# Antibody Fv design against a Gracilibacteria nucleoid-associated protein

Target, a nucleoid-associated protein from Gracilibacteria bacterium: MDLSQAGKLMKLQQDAMKIKKELENTIIEAEVGGLVISVNGEMKVEKVEFETLDLIPGLSQSQKEALEKAILESVNKGVKKSQELASEKMQGVMGQMGLNIPGMS

Starting Fv (heavy chain H: and light chain L:, each numbered sequentially; target residues have no prefix): VH: QVQLVQSGGEVKKPGASVKVSCKASGYTKVPVLFSWVRQAPGQGLEWMGWIDRVIDKTKYAQKVQGRVSMTIDTHTSTANMELRSLRSDDTAVYYCAKTVYAVQVNYYHRMIRVWGQGTTVTVSS VL: DVVMTQSPLSLPVTLGQPASISCRSSQSLVDSDGTNLLSWFQQRPGQSPRRLIYKASNRVSGVPDRFSGSGSGTDFTLKISRVEAEDVGVYYCMQYLQSPYTFGGGTKVEIK

Predicted complex (target, then binder):
Amino acid sequence: MDLSQAGKLMKLQQDAMKIKKELENTIIEAEVGGLVISVNGEMKVEKVEFETLDLIPGLSQSQKEALEKAILESVNKGVKKSQELASEKMQGVMGQMGLNIPGMS
Amino acid sequence: QVQLVQSGGEVKKPGASVKVSCKASGYTKVPVLFSWVRQAPGQGLEWMGWIDRVIDKTKYAQKVQGRVSMTIDTHTSTANMELRSLRSDDTAVYYCAKTVYAVQVNYYHRMIRVWGQGTTVTVSS
Amino acid sequence: DVVMTQSPLSLPVTLGQPASISCRSSQSLVDSDGTNLLSWFQQRPGQSPRRLIYKASNRVSGVPDRFSGSGSGTDFTLKISRVEAEDVGVYYCMQYLQSPYTFGGGTKVEIK
Repeated sequence: MDLSQAGKLMKLQQDAMKIKKELENTIIEAEVGGLVISVNGEMKVEKVEFETLDLIPGLSQSQKEALEKAILESVNKGVKKSQELASEKMQGVMGQMGLNIPGMS
Repeated sequence: QVQLVQSGGEVKKPGASVKVSCKASGYTKVPVLFSWVRQAPGQGLEWMGWIDRVIDKTKYAQKVQGRVSMTIDTHTSTANMELRSLRSDDTAVYYCAKTVYAVQVNYYHRMIRVWGQGTTVTVSS
Repeated sequence: DVVMTQSPLSLPVTLGQPASISCRSSQSLVDSDGTNLLSWFQQRPGQSPRRLIYKASNRVSGVPDRFSGSGSGTDFTLKISRVEAEDVGVYYCMQYLQSPYTFGGGTKVEIK
């Protein structure tokens, strides 16, 4: 790899890191049936909010908050395990093609 | 709790421009969807438009079309509304509002959720 | 444009008595999934608006249960079962079915 190609590769990596930071810093909110979920651009749930009590009648404020936390953690843990499964499957394909990319395991 | 903090009040002359900024307090994170609403003295609320960064689109009310620009600056984590060619009937309190995707089976709508404190803009000669 | 008409424009009410605010749209606010895309906002004197009700009848968490929304299609109502002093302010309905989003003219609630 000559110096011109090395410079282009470094620029692409800098741009990719900038995009990743922008995605982590971005919040998307969606509402369904009185539940609002805030998700960042990297598919991580950052907040779960019941905006109406119609879905959770009879819950105290502390029970509401505990449920919101449990949903947030359950979704994020499930998504993380899904990403790990996908990464392991992709690593197997890349190994068959002779490609091993660090950080994809 | 997220709160929206807007820039301070401004006095402008006719023909000038004004830029109102809006930032989510307590977070460094940047919402992708904002609405802007104004309220003339003693009058009701008037929708000005929305900006949606997921699809890179804006929608403006006809009354301000051609004079307004709405942006979200990810570097400063700030939503901005600029109104150009000001007239005396642009005197109003200007609100930003964080807006959420209200998701349905086949589509979604943009629903105002949280309002900023308002910015008074006075246009006088 | 969808025209939103509120009545009454002014609503003096005795403390502890009910209040009822009407909002009528020039066309149906029902989307293809059967959802009414109407919100109610409260604006206390000197303050920014606050969302009370969305999708016509869903009360926002933290809003007192004396507030209720009802109606469908073109006719909507906000009710306050027992008006309290902090309920003084202007109430607005807003449709968000289609752009431009439009507000009703407001209903000023006062204690008489």

All structures and binding outcomes here were predicted by computation, and none was measured.

## Round 1: L:Y54

The substitution was Y to F at position L:54, a framework residue that only grazed E31, G34, E51 and T52. This was predicted to reinforce the interaction, and the variant became the reference.

L:F54 packed against G34, E51 and T52. Removing the hydroxyl probably let the ring settle closer without the cost of burying a polar group.

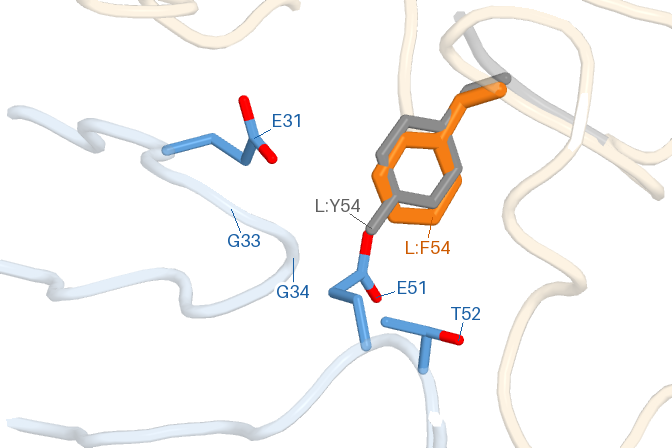
Y to F at L:54 near E31, G34, E51 and T52, with the old side chain gray, the new one orange and target residues blue. Only one of the repeated predictions is pictured each time, with dashes for its possible hydrogen bonds; the text follows the consensus of the predictions, so the two can differ.

## Round 2: L:S61

In CDR-L2, S was changed to Y at position L:61. The serine lay against E51 and shared a backbone hydrogen bond with it. The predicted change in binding was negligible, so the reference stood.

L:Y61 kept those contacts and also reached L53 and K64. The extra surface apparently added little to a main-chain bond that either residue could make.

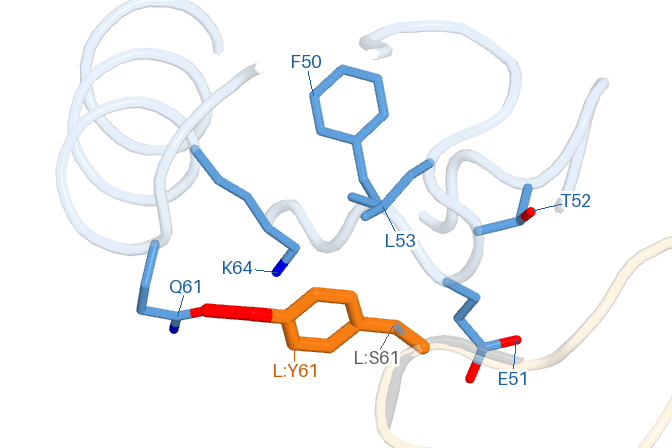
S to Y at L:61, with E51, L53 and K64.

## Round 3: L:S57

This round changed S to K at position L:57 in CDR-L2, where the serine brushed D54. Next to the reference, the variant was predicted to bind equally well, and it was not kept.

The lysine also just brushed D54, while H:V103 lost its packing on V32. No salt bridge formed, which suggests that placing a positive charge near an acid is not sufficient.

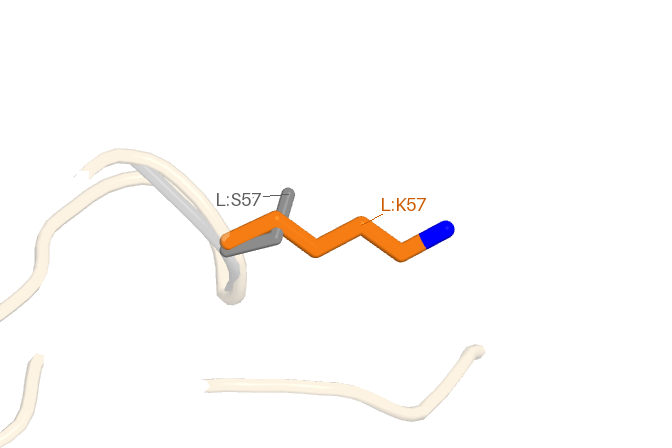
S to K at L:57, with no target residue close enough to draw.

## Round 4: H:R113

In CDR-H3, R became M at position H:113. The arginine formed salt bridges with E29, E49 and E51 and packed against V36 and E51. The substitution did essentially nothing to predicted binding and was set aside.

Methionine gave up the salt bridges but still lay against V36 and E51; H:V100 lost its packing on A30. A long, flexible side chain covering this patch seemed to matter more than charge.

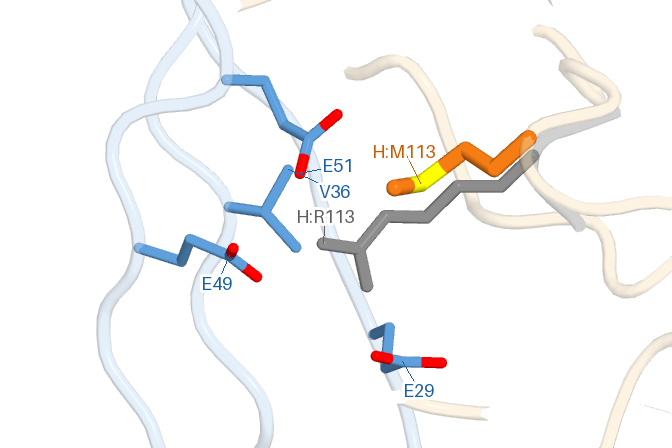
R to M at H:113, with E29, V36, E49 and E51.

## Round 5: H:P31, H:Y101, L:R59 and L:S61

The substitutions were P to T at position H:31, Y to L at H:101, R to S at L:59 and S to F at L:61. H:P31 grazed I27, while H:Y101 packed on I28 and paired its backbone with E29 and E31. L:R59 made a backbone hydrogen bond to T52, and L:S61 held E51. The predicted binding outlook was negative, and the set was dropped.

These residues kept their backbone bonds, H:T31 still grazed I27, and L:F61 added L53, Q61 and K64. However, H:L101 no longer packed on I28, H:V32 lost its backbone bond to I27, and H:R53 lost a salt bridge with E22. Looser heavy-chain contacts may have been responsible, but no single substitution could be blamed.

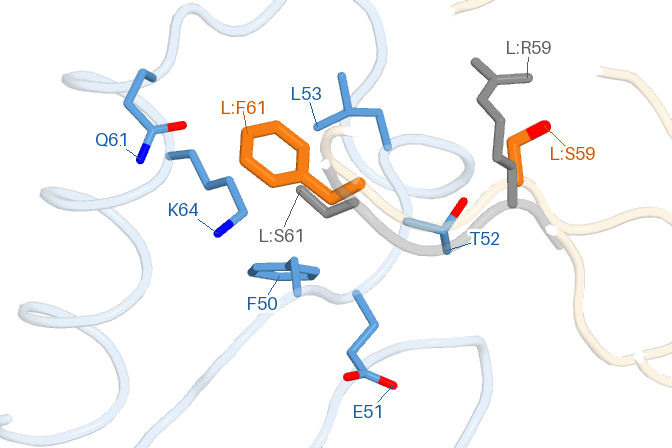
S to F at L:61 and R to S at L:59, with E51, T52, L53, Q61 and K64.

## Round 6: H:V32

In CDR-H1, V was changed to W at position H:32. The valine packed on I28 and shared a backbone bond with I27. The substitution compromised predicted affinity and was discarded.

Tryptophan kept the backbone bond but rested on T26 instead of I28. H:R53 and H:T74 also lost contact with E22. The large ring probably fitted poorly where a compact aliphatic side chain had sat.

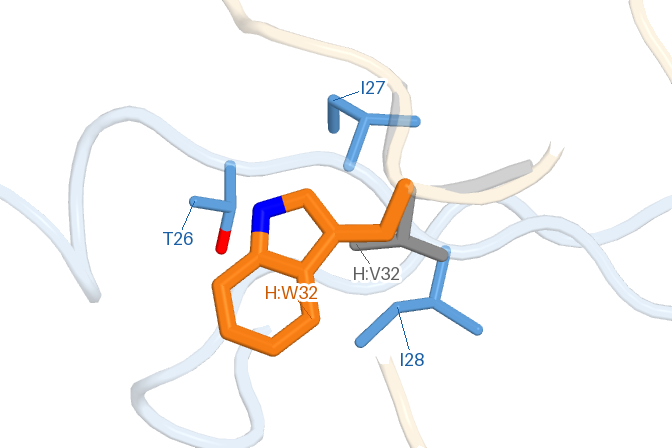
V to W at H:32, with T26, I27 and I28.

## Round 7: H:R113

This round put V in place of R at position H:113, where arginine spanned E29, V36, E49 and E51. The modelled interaction was undermined, and arginine stayed.

Valine barely reached E51. Like methionine it made no salt bridges, but it was apparently too short to preserve the packing on V36 and E51.

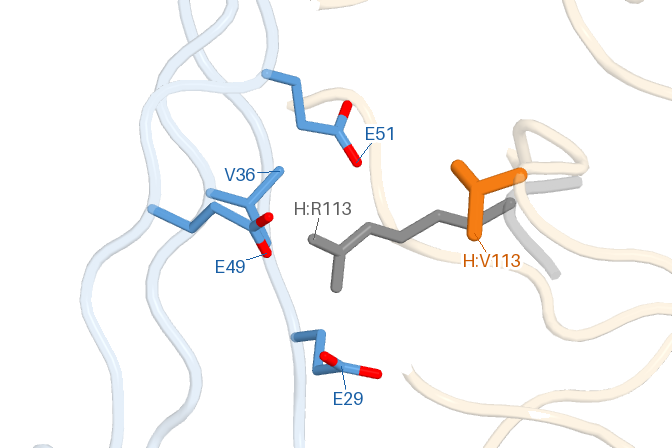
R to V at H:113, with E29, V36, E49 and E51.

## Round 8: H:P31

In CDR-H1, P became F at position H:31. The proline had only a glancing contact with I27. Predicted binding increased, and this variant became the reference.

H:F31 packed against I27 and E29, although H:K29 lost a hydrogen bond to the E24 backbone. The ring likely covered exposed nonpolar surface on the strand, including the hydrocarbon stem of E29, that neither proline nor threonine had engaged.

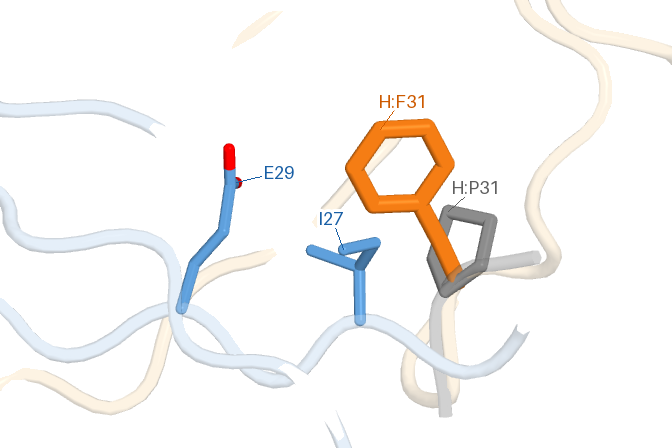
P to F at H:31, with I27 and E29.

## Round 9: H:T28, H:K98, H:R113 and L:K55

The substitutions were T to N at position H:28, K to H at H:98, R to I at H:113 and K to S at L:55. H:T28 grazed N25. H:K98 formed a salt bridge with E29, L:K55 with E31, and H:R113 with E29, E49 and E51. The variant was predicted to bind far worse than the reference and was dropped.

H:N28 and L:S55 made no lasting contact, H:H98 offered E29 only a hydrogen bond, and H:I113 barely met E51. Stripping so much positive charge from an acidic surface, along with the packing on V36, probably explained the fall, though the contributions could not be separated.

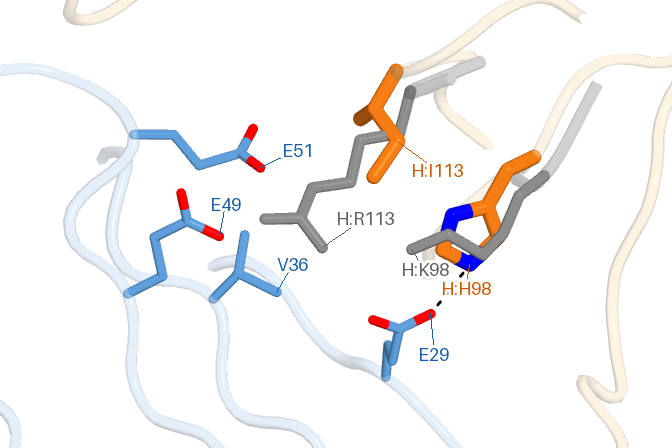
R to I at H:113 and K to H at H:98, with E29, V36, E49 and E51.

## Round 10: H:R113

R was changed to P at position H:113, replacing the side chain that lay over V36 and paired with the surrounding glutamates. This reduced predicted binding, so the reference was retained.

Proline only skimmed E51. As with valine, the likely problem was lack of reach.

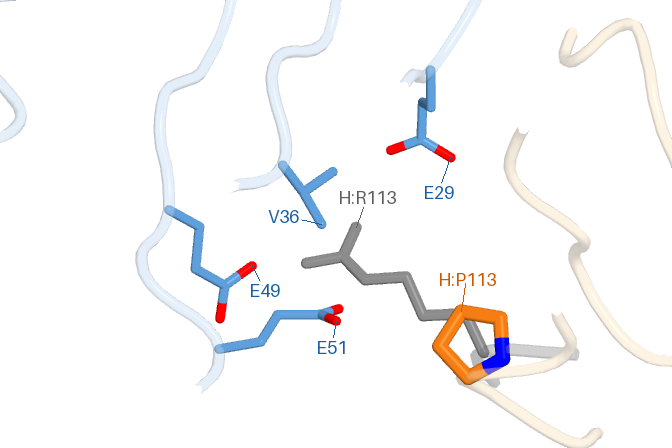
R to P at H:113, with E29, V36, E49 and E51.

## Round 11: H:T99, H:Q104, L:S61 and L:P100

The substitutions were T to L at position H:99, Q to S at H:104, S to A at L:61 and P to S at L:100. L:S61 packed on E51 and bonded to its backbone; the others, in CDR-H3 and CDR-L3, had no stable target contact. The predicted outlook was positive, and the whole set entered the reference.

L:A61 kept the backbone bond and packed on L53 instead. H:L99 grazed E29, while H:S104 and L:S100 stayed clear of the target. New packing appeared between H:Y101 and A30, L:R51 and E51, and L:F54 and E31, although H:V32 lost hold of I27. The benefit may have come from a resettling of the interface and could not be assigned to one substitution.

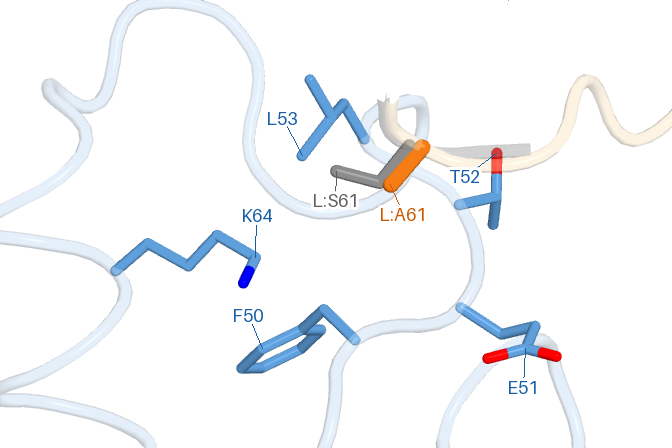
S to A at L:61, with E51, T52 and L53.

## Round 12: H:V32

This round changed V to I at position H:32, where valine packed on I28. Predicted affinity was essentially unaffected, and valine stayed.

Isoleucine added T26 while keeping I28, which tryptophan had not managed. Losses of packing between H:F31 and E29 and between L:R51 and E51 may have offset the gain.

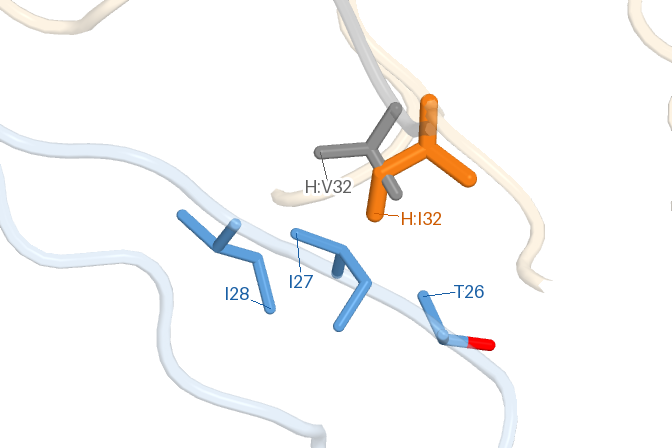
V to I at H:32, with T26, I27 and I28.

## Round 13: L:N58

In CDR-L2, N became M at position L:58. The asparagine rested against T52. The modelled interaction was undisturbed, and the reference did not change.

Methionine kept T52 and extended to G33. That added contact with a glycine was presumably too shallow to matter.

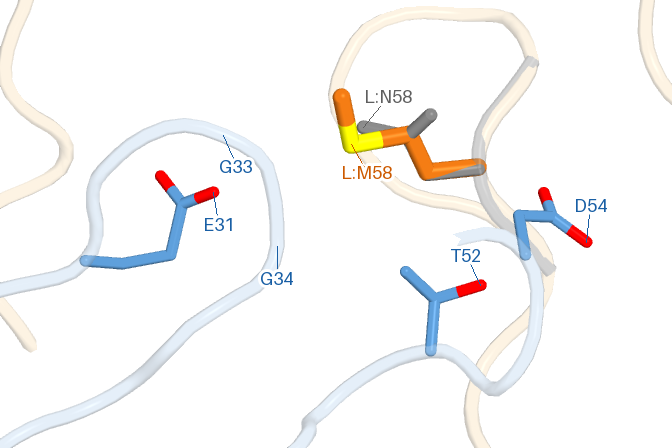
N to M at L:58, with G33 and T52.

## Round 14: H:T28

In CDR-H1, T was changed to W at position H:28. The threonine now made a backbone hydrogen bond to N25. No appreciable change in binding was predicted, and the variant was not kept.

Tryptophan merely grazed N25, suggesting that the lost bond contributed little and that the ring found nothing to pack into.

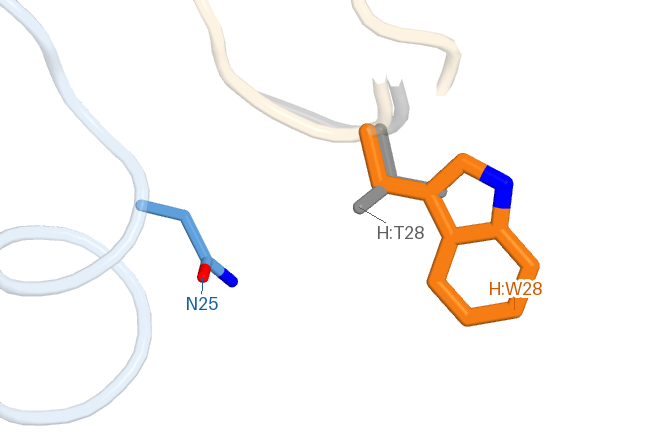
T to W at H:28, with N25.

## Round 15: H:K29, H:V30, H:R113 and L:N58

The substitutions were K to L at position H:29, V to Q at H:30, R to N at H:113 and N to Q at L:58. H:K29 packed on N25 and I27 and formed a salt bridge with E46, and H:V30 paired its backbone with N25 and I27. H:R113 spanned V36 and the nearby glutamates, and L:N58 touched T52. The variant was predicted to bind worse than the reference and was discarded.

H:Q30 and L:Q58 preserved the old contacts, and H:L29 lost only the salt bridge. H:N113 was left with a hydrogen bond to E51, and H:V32 came off I28. The result fitted the pattern of short side chains at H:113, though the other substitutions may have contributed.

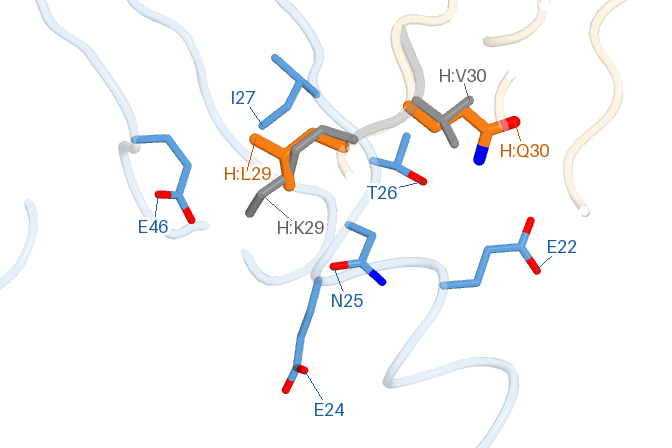
K to L at H:29 and V to Q at H:30, with N25, I27 and E46.

## Round 16: H:V30

V became A at position H:30, whose backbone bonded with N25 and I27. The substitution did essentially nothing to predicted binding, so the reference stood.

Alanine kept the same bonds, as glutamine had, suggesting that this position worked through its main chain.

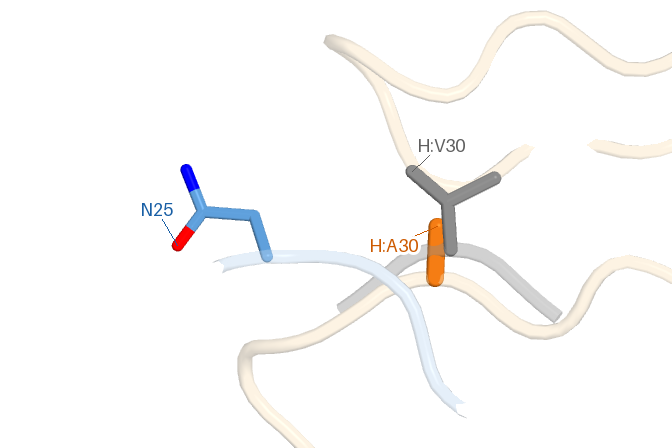
V to A at H:30, with N25.

## Final design

The best design came from round 11 and was predicted to bind far better than the start, with a confidently modelled interface. It carried F at H:31, L at H:99, S at H:104, F at L:54, A at L:61 and S at L:100.

Final sequence: VH: QVQLVQSGGEVKKPGASVKVSCKASGYTKVFVLFSWVRQAPGQGLEWMGWIDRVIDKTKYAQKVQGRVSMTIDTHTSTANMELRSLRSDDTAVYYCAKLVYAVSVNYYHRMIRVWGQGTTVTVSS VL: DVVMTQSPLSLPVTLGQPASISCRSSQSLVDSDGTNLLSWFQQRPGQSPRRLIFKASNRVAGVPDRFSGSGSGTDFTLKISRVEAEDVGVYYCMQYLQSSYTFGGGTKVEIK

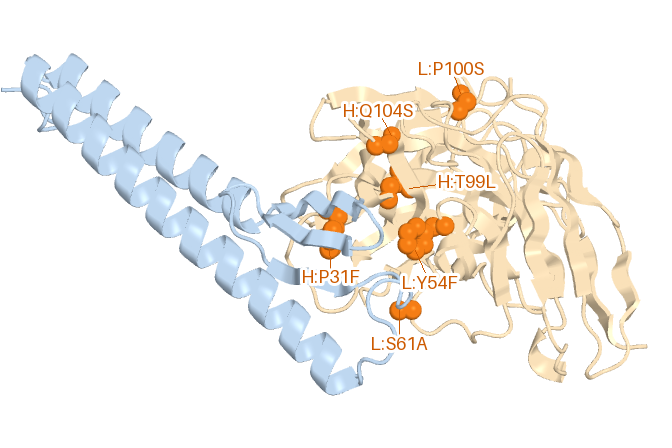
The whole final complex, with the target pale blue, the binder pale orange and side chains that differ from the start as orange spheres.

## What the target wants

The predictions favored backbone pairing along N25 to E31, through H:30, H:101 and H:103, and with E51 through L:61. Around these bonds they favored close nonpolar packing: phenylalanine at H:31 over I27 and E29, phenylalanine at L:54 beside G34, E51 and T52, and valine or isoleucine at H:32 against I28.

At H:113 they favored a long side chain, arginine or methionine, that reached V36 and E51. Basic residues at H:29, H:98, L:51 and L:55 complemented the target's glutamates, although none was tested alone.

The predictions argued against short side chains at H:113, tryptophan at H:32 and, more tentatively, removing several positive charges together. Extra bulk at H:28, L:58 or L:61 and extra charge at L:57 brought no predicted gain.